Student: The target is a DUF3168 domain-containing protein: MNDSIDYARQVSQAVLDRLGDLSPPWQVLAVEEHVETAAPPPGLTMPNSLLVTIGGGDGSVQVYFSLDVPVDEATVATAGQIQDHAIEESVGAALPPCPGHRHPLSARLIDGVANWVCPHDATYHREPILPPD

The starting antibody Fv, numbered sequentially along each chain, is: VH: QVQLVQSGPEVKKPGASVKVSCKASGYKFKNYIMSWVRQAPGQGLEWLGWINAFFGRINYAQKFQGRVTMTTDTSTSTASMELRSLRSDDTAVYYCARLVMTLLNYYVGLIIAAFDPWGQGTLVTVSS VL: DIQMTQSPVSLSASVGDRVTITCRASQSISKYLNWYQQKPGRAPKLLIYYADNLHTGGPSRFSGRGSETEFSLTISSLQPEDFATYYCQQTLSYPLTFGQGTKLEIK

This is the structural model for those sequences.
């Protein structure tokens, strides 16, 4: 059994570390339990999530870490959310950079494990978002 | 191959408790959710709840809230379900089933979910 | 709770027949519906997921269709091994609920 708040913080920090030098640097500011009280999205997701607050300089953004899906699904989803914000704030930089290419890596599942992969050829580059247990 | 193998049949008296175990193999146990479903004789299927093996998070069907406890042991890849204060209408075959979920679109919350595979079932008989 | 109602409750058909089983939800469930096959004395097996996707290894004679509140499972050419009870299941919301089942008997 793993502490979900600690795990979500670990995932979010690992994503920020892999993105590299944002200016100003982003930090995980908070991870909190979140129970959706408005009409939730359709399907089984999102009624139970953690809310991760990430900030740098004079602003912050919030992303979700789902507690209602398998852990590596949640990891991929959170990584994608953080990535989307980082690319938007960096005027379209390739974050995280795909080695040897001009495009970013994509968060995906490879054999049920969350990875950063080359979107054009996962055999060209893949790396776990978190180290294996 | 993915397999779920359950403990053997149980005969219990009203008021007792029963614990059914489910041993998983062929996949990364802690990375999936395990559900429990029962089927009374000649009846349909009824969902009891699920447990997230990685975080230990639990979702019990409201009908069983307070009477059911679900646990996992990741070192043995085993899920267990305990049903307390048994009544004669708890007589059923109890199944564990792996809940497979795929997140197709985070932003709209599109998840495909299904039970695959199921254990062979454990008959629990409650009689005086 | 979302109630799932199947029809017919049972039916008999001959090998080679085209068979259709229906499932109605008490409210819209989009395409969040699965079909399971259960043979006597056996655990259910996943057959169709997300209304119309055949599970890996399932026979191509099985197909699903529908959305919102009305769904069907069709067997295009019934085989002797298709004798079973078929259950639909919604996955839109908790508690997860099943139809009462349709028992298919081969003549």
């Amino acid at each position: 059994m793993n502490d979900s708040i600690d795990y979500a913080r670990q995932v979010s920090q690992a994503v920020l570390d892999r993105l590299g030098d944002l200016s100003p640097p982003w930090q995980v500011l908070a991870v909190e339990e979140h129970v959706e009280t408005a009409a939730p999205p359709p399907g089984l997701t999102m009624p139970n999530s953690l809310l991760v607050t990430i900030g740098g300089g004079d602003g912050s953004v919030q992303v979700y870490f789902s507690l209602d899906v398998p852990v590596d699904e949640a990891t991929v989803a959170t990584a994608g959310q953080i990535q989307d914000h980082a690319i938007e704030e960096s005027v379209g930089a390739a974050l995280p950079p795909c080695p040897g290419h001009r495009h970013p890596l994509s968060a995906r599942l490879i054999d049920g494990v969350a990875n950063w992969v080359c979107p054009h050829d996962a055999t060209y580059h893949r790396e776990p978002i978190l180290p294996p247990d | 191959q993915v397999q779920l193998v359950q403990s053997g049949p149980e005969v219990k008296k009203p008021g007792a408790s029963v614990k059914v175990s489910c041993k998983a193999s062929g996949y990364k146990f802690k990375n999936y959710i395990m559900s429990w479903v029962r089927q009374a004789p000649g009846q349909g299927l009824e969902w009891l709840g699920w447990i997230n093996a990685f975080f230990g998070r639990i979702n019990y069907a409201q009908k069983f809230q307070g009477r059911v406890t679900m646990t996992t042991d990741t070192s043995t890849s085993t899920a267990s379900m305990e049903l307390r204060s048994l009544r004669s209408d708890d007589t059923a075959v109890y199944y564990c089933a792996r809940l497979v979920m795929t997140l197709l679109n985070y932003y709209v919350g599109l998840i495909i979910a299904a039970f695959d595979p199921w254990g062979q079932g454990t008959l629990v008989t409650v009689s005086s | 709770d979302i109630q799932m109602t199947q029809s017919p409750v049972s039916l008999s058909a001959s090998v080679g027949d085209r068979v259709t089983i229906t499932c109605r939800a008490s409210q819209s469930i989009s395409k969040y519906l699965n079909w399971y096959q259960q043979k006597p004395g056996r655990a259910p097996k996943l057959l169709i997921y997300y209304a119309d996707n055949l599970h890996t290894g399932g026979p191509s004679r099985f197909s699903g269709r529908g959305s919102e509140t009305e769904f069907s499972l069709t067997i295009s050419s019934l085989q002797p091994e298709d004798f079973a009870t078929y259950y639909c299941q919604q996955t839109l919301s908790y508690p997860l609920t099943f139809g009462q089942g349709t028992k298919l008997e081969i003549k």

Tutor: Every structure and binding change here comes from a computational model judging predicted interfaces, not from measurement.

Student: Tell me what heavy G109R does to predicted affinity for the target.

Tutor: It raises it, and this variant becomes the incumbent. The glycine in CDR-H3 has no stable contact, whereas arginine reaches target Y64. A long side chain lying against that ring may explain the gain, which comes despite a lost salt bridge between heavy K30 and target D133.

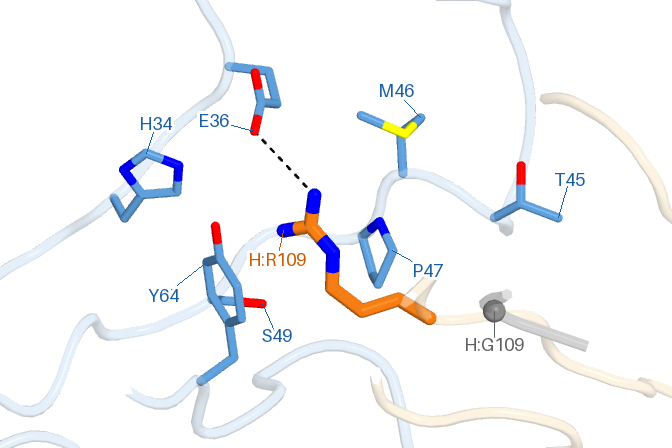
Heavy G109R, with the old residue gray, the new one orange, and target residues including H34, E36 and Y64 blue. Only one of the repeated predictions is pictured each time, with dashes for its possible hydrogen bonds; only those that persist from model to model count as bonds in the text.

Student: Is heavy F54V likely to make the binder stickier?

Tutor: No, it is predicted to be far less sticky. In CDR-H2, the phenylalanine rests against target N2, Y7 and V71 while its backbone hydrogen-bonds to that N2. With valine, the binder cannot be placed reliably. A short, branched side chain probably cannot fill the ring's space.

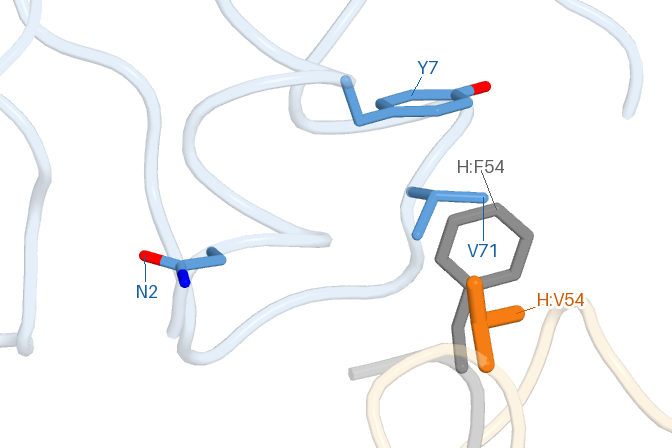
Heavy F54V beside target N2, Y7 and V71.

Student: What happens to affinity when heavy L103A + Y106V + R109S is introduced?

Tutor: Predicted affinity holds about steady, so the incumbent stays. Heavy 103 loses its backbone hydrogen bond to target E73, and heavy 109 leaves target Y64. Heavy Y106 lies against target A77, G80 and Q81, hydrogen-bonding to target D84 and the G80 backbone; valine keeps only the G80 packing. The pose shifts, and the contacts don't explain why these losses cost so little. The arginine seems dispensable in this combination.

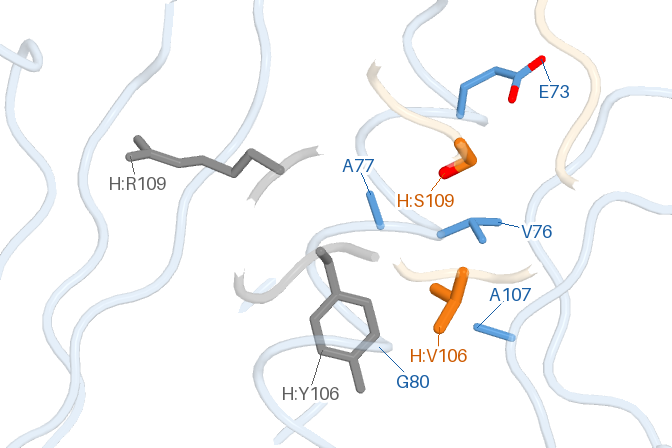
Heavy Y106V + R109S near target E73, A77 and G80, with the old binder laid onto the new pose.

Student: Tell me what heavy F55L does to predicted affinity.

Tutor: It lowers it sharply. Heavy F55 sits among target N2, D3, S4, Y7, F65, L67 and V71, and the leucine variant has no trustworthy placement. Leucine is hydrophobic too, so this patch seems to need the breadth and flatness of a ring.

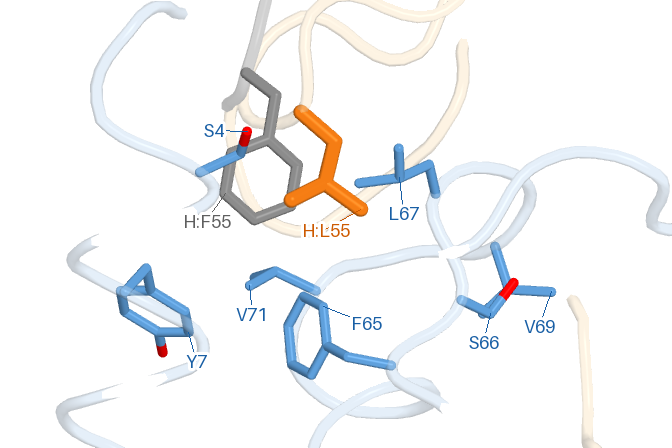
Heavy F55L among target residues including Y7, F65, L67 and V71.

Student: Is heavy N52Y + heavy I112L + light S93A likely to make the binder stickier?

Tutor: Yes, it is predicted to be stickier, and all three edits join the incumbent. Heavy N52 only grazes target L67 and V69, while tyrosine hydrogen-bonds to the V69 backbone. Heavy 112 has no lasting contact either way, and light 93 trades a faint touch on target G43 and L44 for one on T45. Heavy M101 moves from target P70 to D68, heavy I33 loses target V69, and heavy F55 loses target D3. Tyrosine's longer reach is a plausible cause, but no edit is isolated.

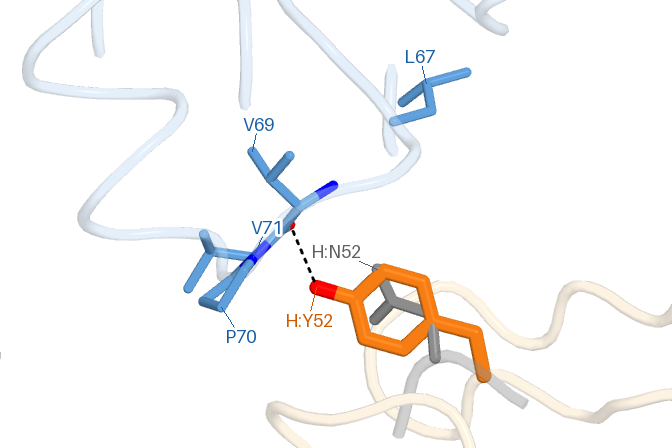
Heavy N52Y beside target L67, V69, P70 and V71.

Student: What happens to affinity with light A93N?

Tutor: Predicted affinity holds about steady, and alanine stays. It brushes target T45, and asparagine merely brushes target L44 and T45. This position seems too peripheral for the added polarity to matter.

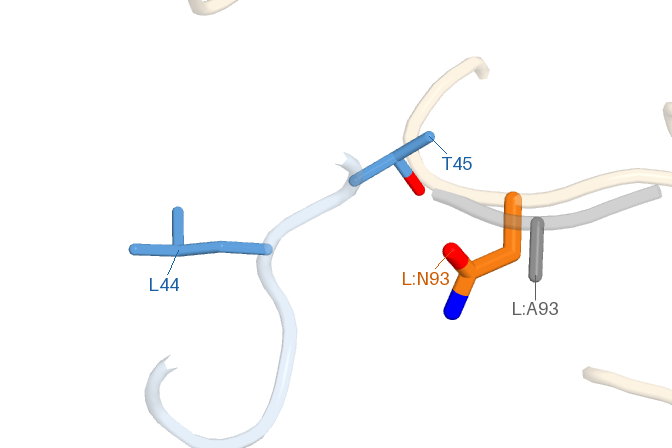
Light A93N beside target L44 and T45.

Student: Tell me what heavy I33Y + R57W + R109K does to predicted affinity.

Tutor: It lowers it. Heavy 33 goes from grazing target D68 to resting on target P70, and heavy 57 adds target S4 to its L67 contact. But heavy R109, which in the incumbent forms a salt bridge with target E36 and lies against target P47 and Y64, becomes a lysine that keeps only P47. Backbone-directed hydrogen bonds from heavy Y52 to target V69 and heavy F54 to target N2 also go, as does heavy Y32's contact with target P70. The larger rings may unsettle their neighbours, or lysine may fit less well despite its equal charge.

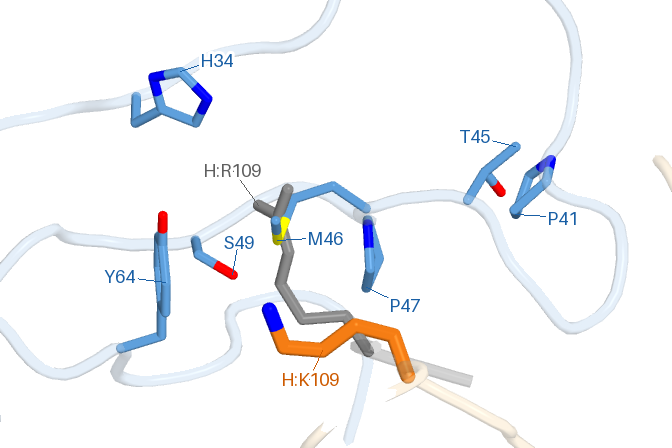
Heavy R109K near target residues including H34, P47 and Y64.

Student: Is heavy A114W likely to make the binder stickier?

Tutor: Yes, by the prediction, and this variant becomes the incumbent. Neither residue holds a contact with the target, but heavy T102 gains a hydrogen bond to target E73. The bulky tryptophan may brace CDR-H3, though that is only an inference.

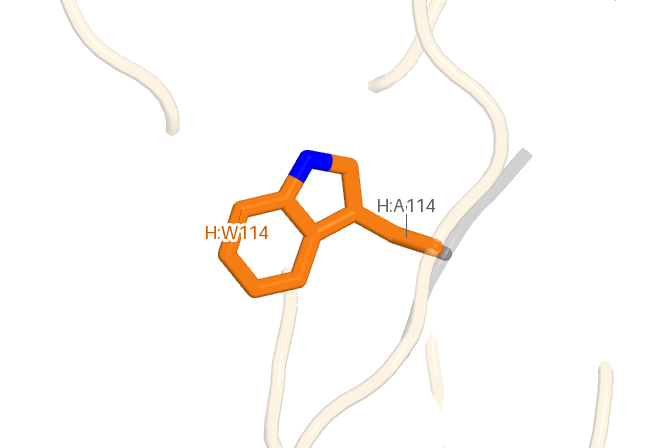
Heavy A114W, with no target residue close enough to draw.

Student: What happens to affinity when heavy L110F is introduced?

Tutor: Computed affinity stays about level, so leucine remains. Neither side chain engages the target steadily. Light L92 gains packing against target P42, and light Y94 against target L44. Meanwhile, light L92 loses its backbone hydrogen bond to target T45, and heavy Y106 its packing against target G80. These changes may cancel.

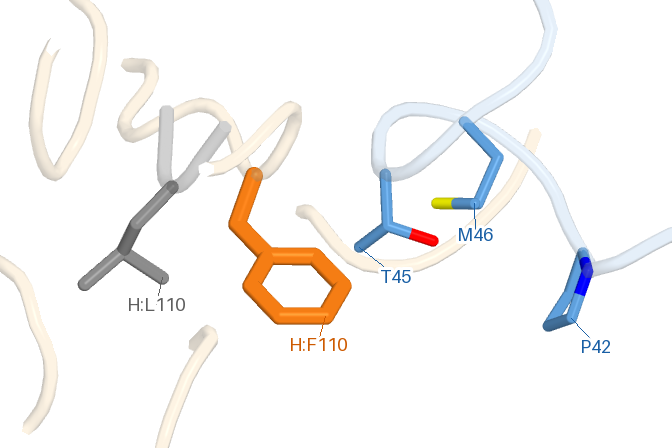
Heavy L110F near target P42, T45 and M46.

Student: Tell me what light Y94R does to predicted affinity.

Tutor: It lowers it greatly. The tyrosine in CDR-L3 leans on target T45, which arginine hardly reaches. Heavy Y52 also loses target L67, and heavy L103 loses target V69. Exchanging a ring for a flexible, charged chain may disturb how both chains sit.

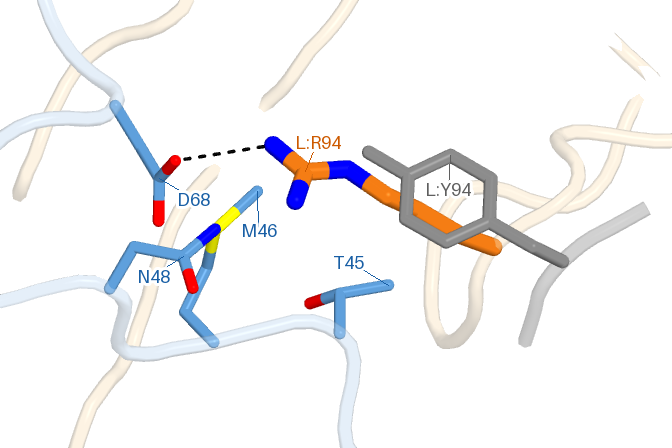
Light Y94R near target T45, M46, N48 and D68.

Student: Is heavy V108G likely to make the binder stickier?

Tutor: No, predicted binding is essentially unchanged, and valine stays. Neither residue has a stable target contact, so there is probably little to lose. Heavy Y106 gains a backbone hydrogen bond to target Q81 without evident benefit.

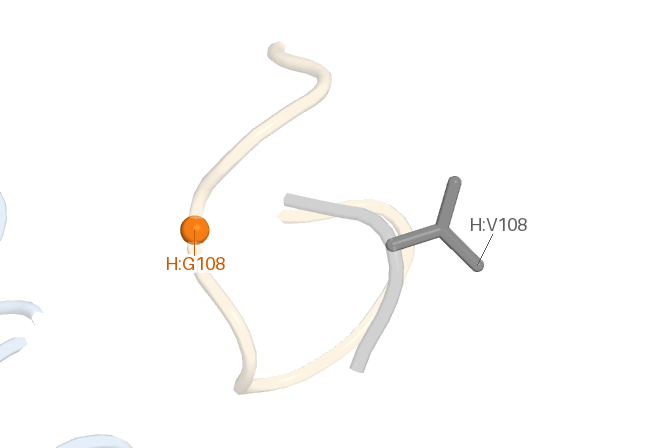
Heavy V108G, with the old binder laid onto the new pose and no target residue close enough to draw.

Student: What happens to affinity with heavy Y32F + heavy A53W + light Y32F?

Tutor: Predicted affinity falls steeply. Heavy 32 still meets target P70, while faint touches become packing for heavy 53 on target M1 and light 32 on target G43. Heavy N31 gains target V71 and a hydrogen bond to target D72. However, heavy Y52 loses target L67, and light L92 its backbone hydrogen bond to target T45. Tryptophan's bulk or the missing hydroxyls could be responsible; the contacts don't account for so large a fall.

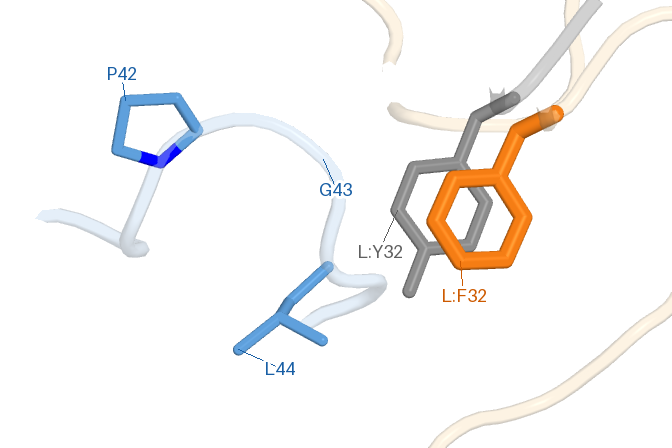
Light Y32F beside target P42, G43 and L44.

Student: Tell me what heavy N31V does to predicted affinity.

Tutor: It raises it, giving a new incumbent. The asparagine in CDR-H1 only skims target P70, V71 and D72, whereas valine settles against the first two. Both are nonpolar, so a compact hydrophobic side chain probably suits them better than an amide.

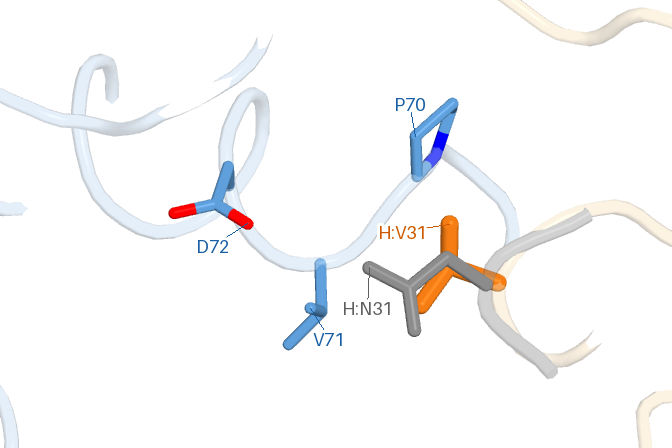
Heavy N31V beside target P70, V71 and D72.

Student: Is heavy F54S + light T91S + light Y94N likely to make the binder stickier?

Tutor: No, it is predicted to be much less sticky, with no dependable pose. In the incumbent, heavy F54 grips target N2, Y7 and V71, light T91 has no stable contact, and light Y94 just brushes target T45. Replacing either ring alone is very costly in earlier variants, so either loss could contribute here.

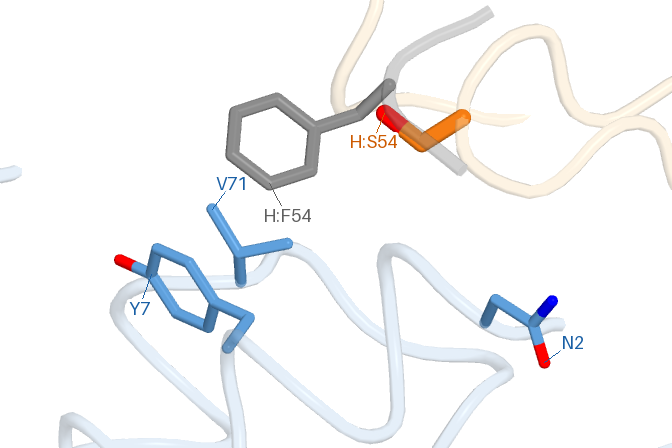
Heavy F54S beside target N2, Y7 and V71.

Student: Which design comes out best overall?

Tutor: The one carrying heavy N31V + N52Y + G109R + I112L + A114W and light S93A. It is predicted to bind far better than the start, with a confidently modelled interface: VH: QVQLVQSGPEVKKPGASVKVSCKASGYKFKVYIMSWVRQAPGQGLEWLGWIYAFFGRINYAQKFQGRVTMTTDTSTSTASMELRSLRSDDTAVYYCARLVMTLLNYYVRLILAWFDPWGQGTLVTVSS VL: DIQMTQSPVSLSASVGDRVTITCRASQSISKYLNWYQQKPGRAPKLLIYYADNLHTGGPSRFSGRGSETEFSLTISSLQPEDFATYYCQQTLAYPLTFGQGTKLEIK

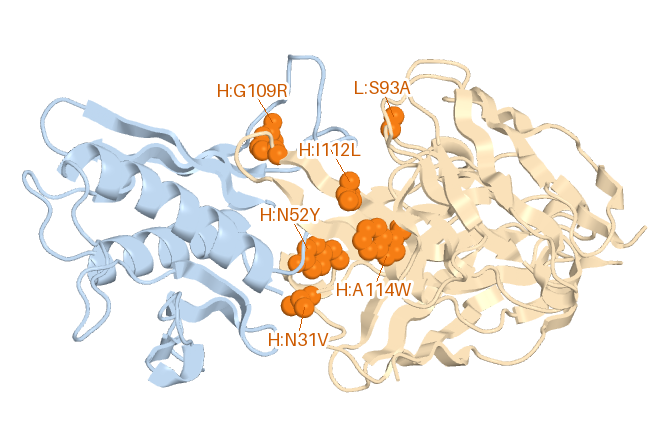
The final complex, with the target pale blue, the binder pale orange, and side chains that differ from the start as orange spheres.

Student: What does this target want from a binder?

Tutor: Above all, the predictions favor aromatic rings at heavy 54 and 55, against the patch around target N2, Y7 and V71. Along target L67 to V71, they favor a small hydrophobe at heavy 31 and, less certainly, a hydrogen-bonding tyrosine at heavy 52, with heavy R57 pairing with target D68.

In CDR-H3, they favor tryptophan at heavy 114, away from the target, and arginine at heavy 109, which meets target H34, E36 and Y64. That loop also hydrogen-bonds to target E73 and D84, though it tolerates some trimming.

The predictions argue against shrinking the heavy 54 or 55 rings, replacing light Y94 with arginine, and assuming that extra packing from a bulkier residue raises predicted affinity.